# Mutations at the interface of an antibody Fv with RPD_0086

The target is the nucleoid-associated protein RPD_0086 from *Rhodopseudomonas palustris*.

Target sequence: MADFLGMMKQAAQLQSKMKAMQAELDQIEVEGSSGGGLVQVRMSAKMEVRGVSIDPSLLKPDEGGVLEDLLVAAHADAHRKAEAAMQEKMQALTGGLGLPPGLGLG

Starting Fv, numbered sequentially along each chain: VH: QVQLVQSGAEVKKPGASVKVSCKASGYTFTLYYMHWVRQAPGQGLEWMGRIYPDDGETKYAPRLQDRVTMTRDTSTSTVYMELSSLRSEDTAVYYCARDGNDLTILYWGQGTTVTVSS VL: DVVMTQSPLSLPVTLGQPASISCKSSQSAQDFNGNLLLHWFQQRPGQSPRRLIYKVSNRDSGVPDRFSGSGSGTDFTLKISRVEAEDVGVYYCMQRVRGLRTFGQGTRLEIK

Computed backbone of the complex, before any changes:
Amino acid sequence: MADFLGMMKQAAQLQSKMKAMQAELDQIEVEGSSGGGLVQVRMSAKMEVRGVSIDPSLLKPDEGGVLEDLLVAAHADAHRKAEAAMQEKMQALTGGLGLPPGLGLG
Amino acid sequence: QVQLVQSGAEVKKPGASVKVSCKASGYTFTLYYMHWVRQAPGQGLEWMGRIYPDDGETKYAPRLQDRVTMTRDTSTSTVYMELSSLRSEDTAVYYCARDGNDLTILYWGQGTTVTVSS
Amino acid sequence: DVVMTQSPLSLPVTLGQPASISCKSSQSAQDFNGNLLLHWFQQRPGQSPRRLIYKVSNRDSGVPDRFSGSGSGTDFTLKISRVEAEDVGVYYCMQRVRGLRTFGQGTRLEIK
């Protein structure tokens, strides 16, 4: 009984810390860029797009293909930065929480 | 604790270049944007640009983009700002400043005075 | 491009009285998800700048609750409910638009 209740308390603590971590990740922003800054994508560490900036030089009918390519590149750059930020925050929280290395909270 | 320690004061002649360093400690250097902001004597703050230390990607203020270069050395956790073709108007205190988690400048270096005079 | 206009540029205030600083932007500072990208900095005499408030109204840790920010669209206000001697300095708004950061010209707060 006591061992089972202890496991339930540990599970509740982990769930609460995961919820708090999700809120922290939501506050962390990164910025992906392409074309020397012509296209920028802002993203949270939860991988949610928060904004897009496009240089007016790309807002011409014959620039659509370039714009599409630069958007994909800027998003990929933002995603890479968001993953790095998420991993760094996870390491800091895991080290502070005493969780075993390699649990891979993603 | 985040610390940003800048190189010492510089005196330069017009036409020369200056390279100011900013050594970071107390955090994961590659994950946070570093900005440079300058302040001429008795004047307000002017944003010069920023660098992402992981890949070295930069964005500069349009007024300065032809003369400013920002670089970093990840092995020493140091960013650099180089301003070329110096003029007397470039006399200022130059600050490095790091973003917080929200892409908003939060931590500031102590400033580096650059004086451009003949 | 973006112009940030602060008023007043000089603000003498009696100790213990309120102070109000306006910042107006020539462009909207709001992104797709509604975040207003307007921030306030304090620079005390002889010191590096210090962030007080980010994204309009969020006070940084260690900033006294007598400081508050508000605003929407292109009009923003920093208020100090009761000015103290350590509040002397220059206050800057700053906005991020399309990856660029633009500071207002500054408001010098002095005790009269």

Nothing here is measured in the laboratory: the structures are predicted, and each effect is judged by the prediction model's interface score.

## VL CDR3 and VH CDR1

The first variant changes VL Arg96 to Lys and is about level with the starting design by the score. The arginine forms a salt bridge with target Glu29 but lies near the like charge of target Arg42, whereas the lysine pairs with target Glu31. One acidic partner seems to substitute for the other, and the starting Fv remains the working design.

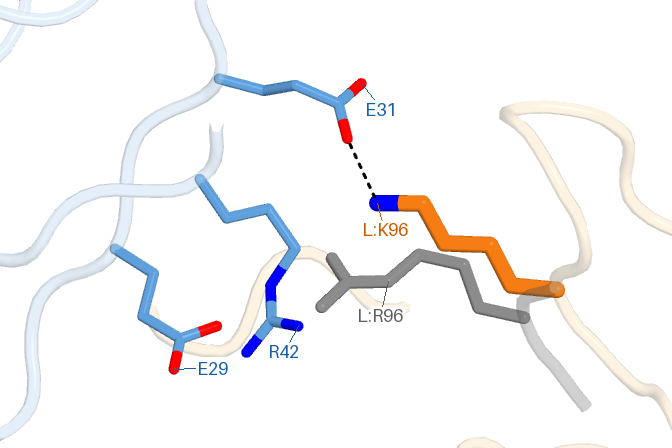
VL Arg96 to Lys, with the old side chain in gray, the new one in orange, and target Glu29, Glu31 and Arg42 in blue. Each close-up shows one of several predicted models, with close polar atoms joined by dashes; the text counts only contacts that most of the models share.

Mutating VH Tyr33 to Asp leaves the score essentially unchanged. The tyrosine rests against target Glu31 and hydrogen-bonds to its backbone and to target Lys81, while the aspartate holds no lasting contact. The Fv shifts and gains hydrogen bonds to the backbone of target Gly36 and Val52, which may offset the loss. The mutation is not kept.

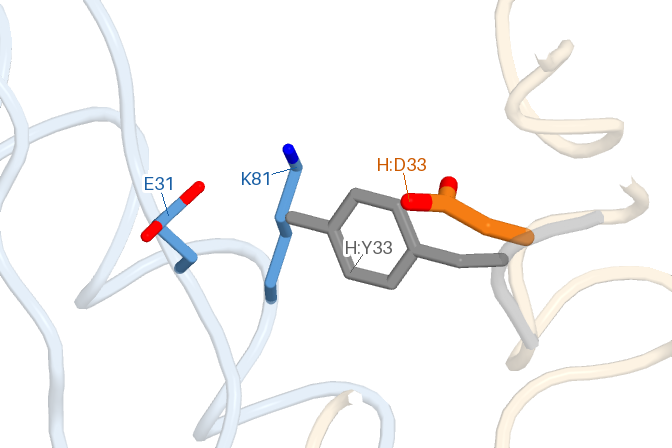
VH Tyr33 to Asp, with target Glu31 and Lys81.

A variant combining VH Thr28 to Lys with VH Tyr33 to Asn is comparable to the working design by the score. VH Lys28 replaces a hydrogen bond to target Glu88 with a salt bridge, while VH Asn33 loses the tyrosine's hydrogen bonds and only grazes target Glu31. The effects may cancel or may both be small, and neither mutation is carried forward.

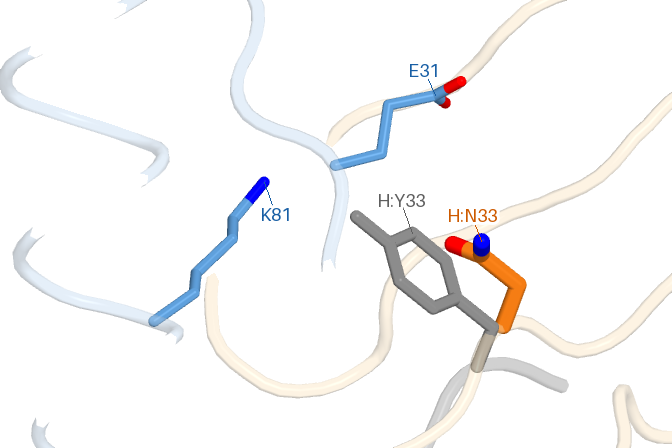
VH Tyr33 to Asn, with target Glu31 and Lys81.

## The VL loops and the target strands

Three VL mutations, Asp31 to Glu, Leu37 to Asp and Arg101 to Tyr, together give a variant that is superior by the score. VL Asp31 sits near the like charge of target Glu29, whereas the longer glutamate forms a salt bridge with target Arg42. VL Asp37 also pairs with that arginine, which the leucine only brushes. VL position 101 has no steady target contact before or after. Elsewhere, VH Tyr32 gains a hydrogen bond to target Glu88, and VL Arg96 switches from target Glu29 to target Glu31.

Charge pairing around target Arg42 is a plausible cause of the gain, although no single mutation can be credited. All three enter the working design.

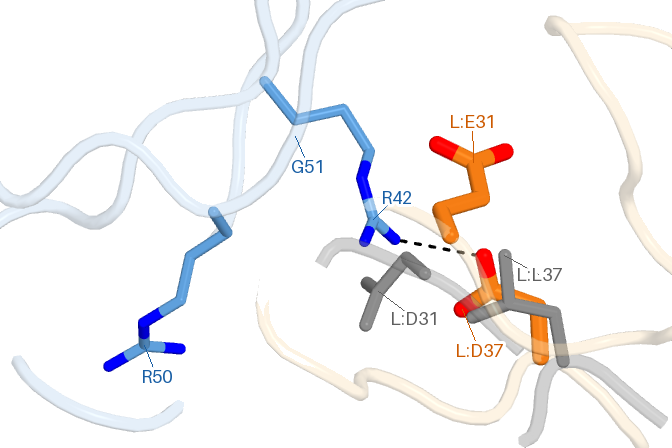
VL Asp31 to Glu and VL Leu37 to Asp, with target Arg42, Arg50 and Gly51.

With VL Phe32 to Asn, the score stays about the same. The phenylalanine lies against target Gly51 and Val52; the asparagine keeps the glycine contact and hydrogen-bonds to the valine's backbone. A polar bond to the strand appears to serve about as well as aromatic packing. The working design retains VL Phe32.

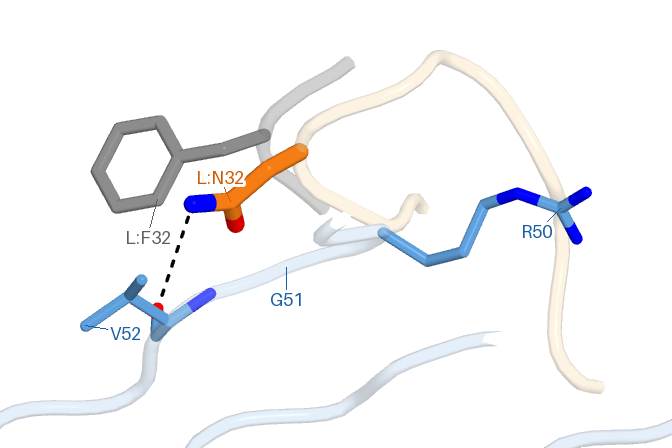
VL Phe32 to Asn, with target Arg50, Gly51 and Val52.

Pairing VL Asn35 to Lys with VL Asp37 to Gln yields a variant that is inferior by the score. VL Lys35 loses the asparagine's faint contact with target Arg42, and VL Gln37 trades a salt bridge to that arginine for marginal contacts with it and target Glu29. Removing an acid and adding a base near an arginine probably worsens the charge match, though the two effects are not separated. Both mutations are dropped.

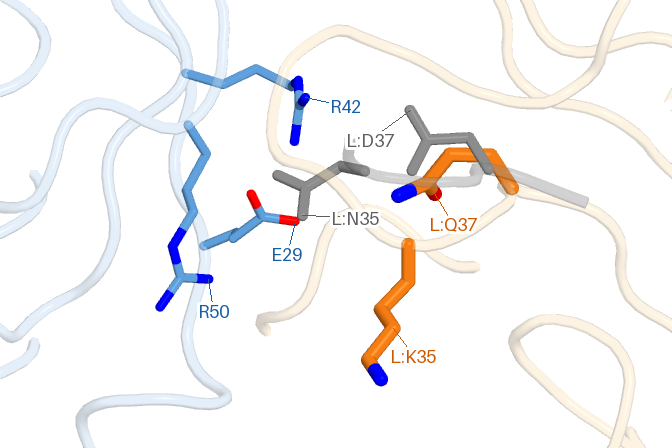
VL Asp37 to Gln and VL Asn35 to Lys, with target Glu29, Arg42 and Arg50.

The variant carrying VL Asn33 to Gly and VL Asp60 to Ser is slightly superior by the score. VL Asn33 only skims target Arg50, and neither the glycine nor either residue at VL position 60 engages the target steadily. The contacts do not explain this small gain. Both mutations join the working design.

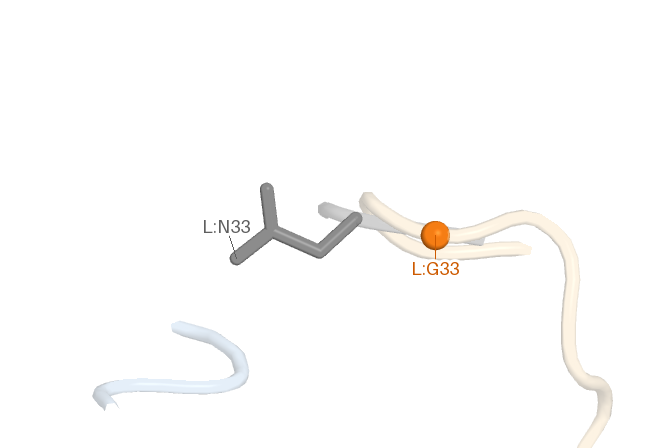
VL Asn33 to Gly, with the old binder laid onto the new pose and no target residue near enough to draw.

Changing VL Gly99 to Leu makes the design inferior by the score. The glycine barely reaches target Glu31 and Gln40, while the leucine packs against target Gly37 and Gln40. The pose shifts, however, and VH loses hydrogen bonds to target Glu88 and the backbone of target Glu31, along with the salt bridge from VH Asp54 to target Arg80. The added bulk may buy local packing at the expense of the VH contacts, and the glycine stays.

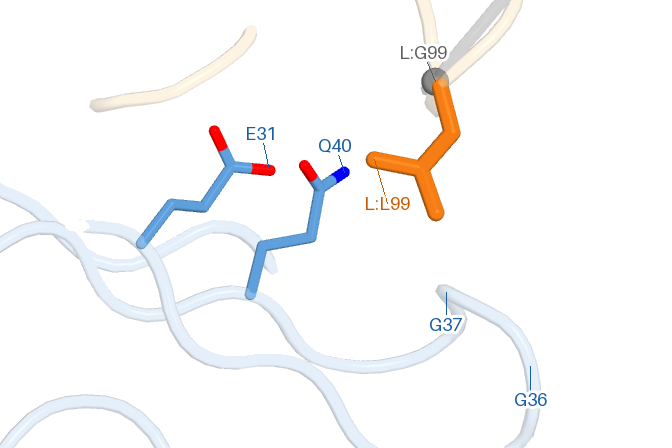
VL Gly99 to Leu, with target Glu31, Gly36, Gly37 and Gln40 and the old binder laid onto the new pose.

VL Asp37 to Trp is inferior to the working design by the score. In the current model the aspartate makes only light contact with target Arg42, whereas the tryptophan packs against both that residue and target Glu29. As with the glutamine variant, the result suggests that this charged patch favors a small acid, even when a close salt bridge is not modelled. VL Asp37 is retained.

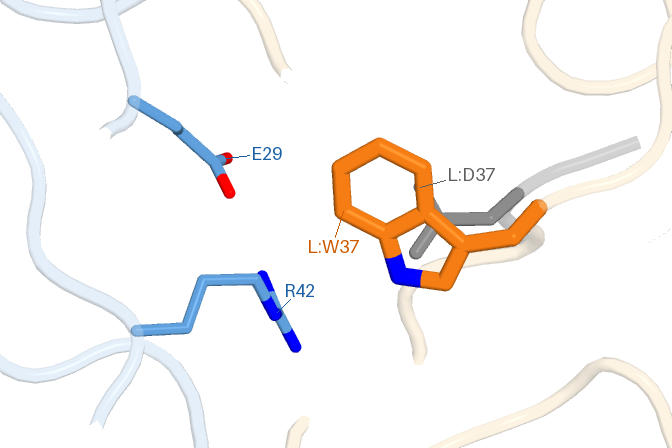
VL Asp37 to Trp, with target Glu29 and Arg42.

When VH Tyr33 to Asp accompanies VL Glu31 to Tyr, the variant is inferior by the score. VH Asp33 loses the hydrogen bonds to target Lys81 and the backbone of target Glu31. VL Tyr31 gives up the salt bridge with target Arg42 to lie against target Ser53 and Ile54, bonding to the latter's backbone. The VH mutation alone is neutral in the starting design, which points toward the VL mutation or the combination, but the backgrounds differ. Neither is adopted.

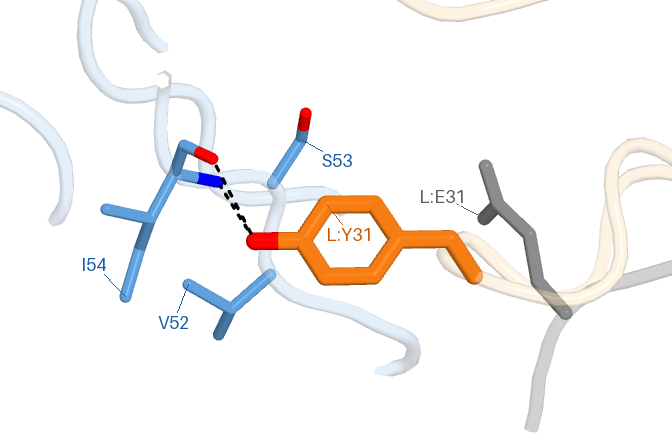
VL Glu31 to Tyr, with target Val52, Ser53 and Ile54 and the old binder laid onto the new pose.

## The VH loops and neighboring VL CDR3

VH Lys59 to His scores on a par with the working design. The lysine lightly touches target Gly37 and Gln40, while the histidine hydrogen-bonds to target Ser33. VL Phe32 also gains contacts, but VL Glu31 loses its salt bridge with target Arg42, so the changes may balance. The lysine remains.

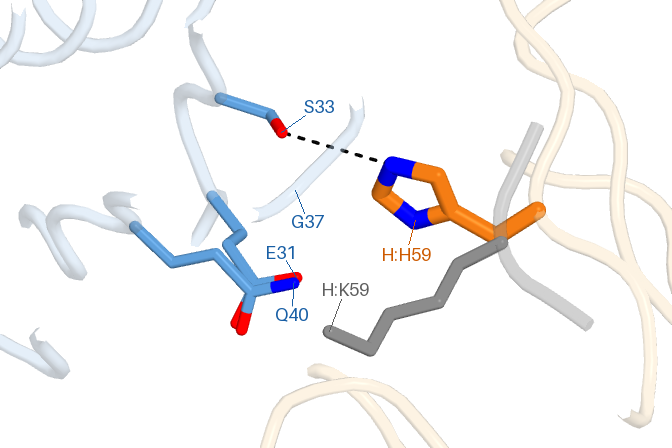
VH Lys59 to His, with target Glu31, Ser33, Gly37 and Gln40.

Mutating VH Tyr32 to His makes no appreciable difference to the score. Both rings lie against target Glu88 and hydrogen-bond to it, so histidine seems to fill the same role despite some rearrangement elsewhere. The working design keeps the tyrosine.

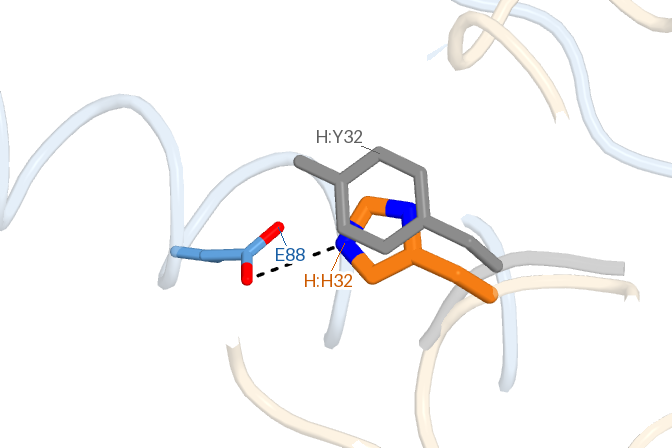
VH Tyr32 to His, with target Glu88.

The VH Asp55 to Tyr variant is slightly superior by the score. The aspartate forms a salt bridge with target Arg80 but sits close to the like charge of target Asp77. The tyrosine instead hydrogen-bonds to target Asp77 and packs along target Arg80 and Lys81. Relieved repulsion and added packing on this helix probably outweigh the loss of that salt bridge and of the one between VL Glu31 and target Arg42. The mutation is carried forward.

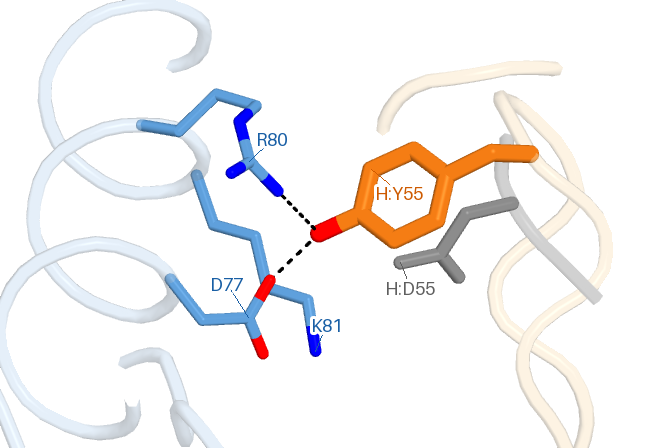
VH Asp55 to Tyr, with target Asp77, Arg80 and Lys81.

Repeated in this updated working design, VL Gly99 to Leu is inferior by the score. The leucine again replaces the glycine's faint contacts with packing against target Gly37 and Gln40. Although VH gains other hydrogen bonds, VH Tyr32 lets go of target Glu88 and VH Tyr33 loses its bond to the backbone of target Glu31. Similar losses in both backgrounds suggest that leucine here disturbs the seating of VH CDR1, and it is not kept.

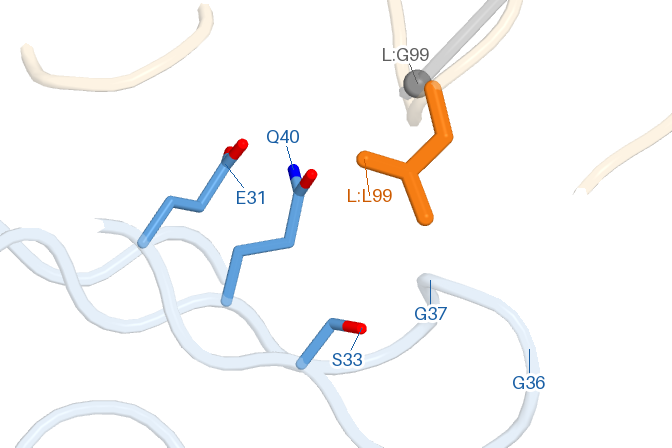
VL Gly99 to Leu, with target Glu31, Ser33, Gly36, Gly37 and Gln40 and the old binder laid onto the new pose.

## The whole interface

The best design carries VH Asp55 to Tyr and the VL mutations Asp31 to Glu, Asn33 to Gly, Leu37 to Asp, Asp60 to Ser and Arg101 to Tyr. It is far superior to the starting Fv by the score, and its interface is predicted with moderate confidence.

Final Fv: VH: QVQLVQSGAEVKKPGASVKVSCKASGYTFTLYYMHWVRQAPGQGLEWMGRIYPDYGETKYAPRLQDRVTMTRDTSTSTVYMELSSLRSEDTAVYYCARDGNDLTILYWGQGTTVTVSS VL: DVVMTQSPLSLPVTLGQPASISCKSSQSAQEFGGNLDLHWFQQRPGQSPRRLIYKVSNRSSGVPDRFSGSGSGTDFTLKISRVEAEDVGVYYCMQRVRGLYTFGQGTRLEIK

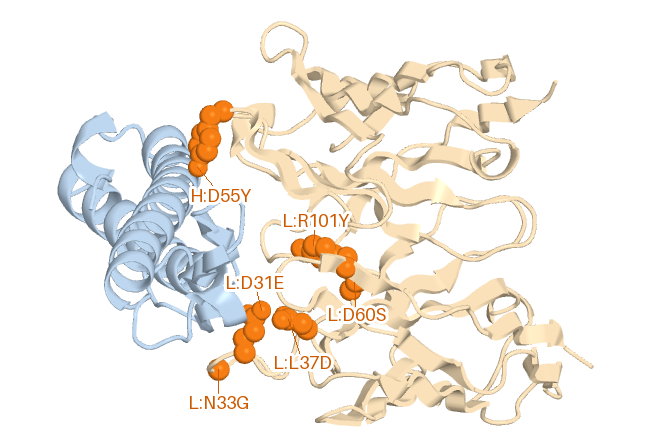
The final complex, with the target in pale blue, the binder in pale orange and side chains that differ from the start as orange spheres.

Along the target's strands, the predictions favor matched charges: a small acid at VL position 37 for target Arg42, VL Lys55 for target Glu29, and VH Arg50 and VL Arg96 for target Glu31. VH Leu103 supplies nonpolar packing among these residues, and VH Asn101 pairs backbone to backbone with target Glu29. Of these binder positions, only VL 37 and 96 are tested by mutation.

On the helical face, the predictions favor rings that can also hydrogen-bond. Tyrosine is slightly preferred to an acid at VH position 55, beside target Asp77, and either tyrosine or histidine suits VH position 32, beside target Glu88. VH Tyr33, Tyr52 and Glu57 surround target Lys81, although VH Tyr33 is replaceable in the starting design.

The predictions disfavor leucine in place of VL Gly99, tryptophan at VL position 37, and the combinations that remove an acid near target Arg42. Extra packing at one position is a poor guide when it costs charge complementarity or contacts elsewhere in the interface.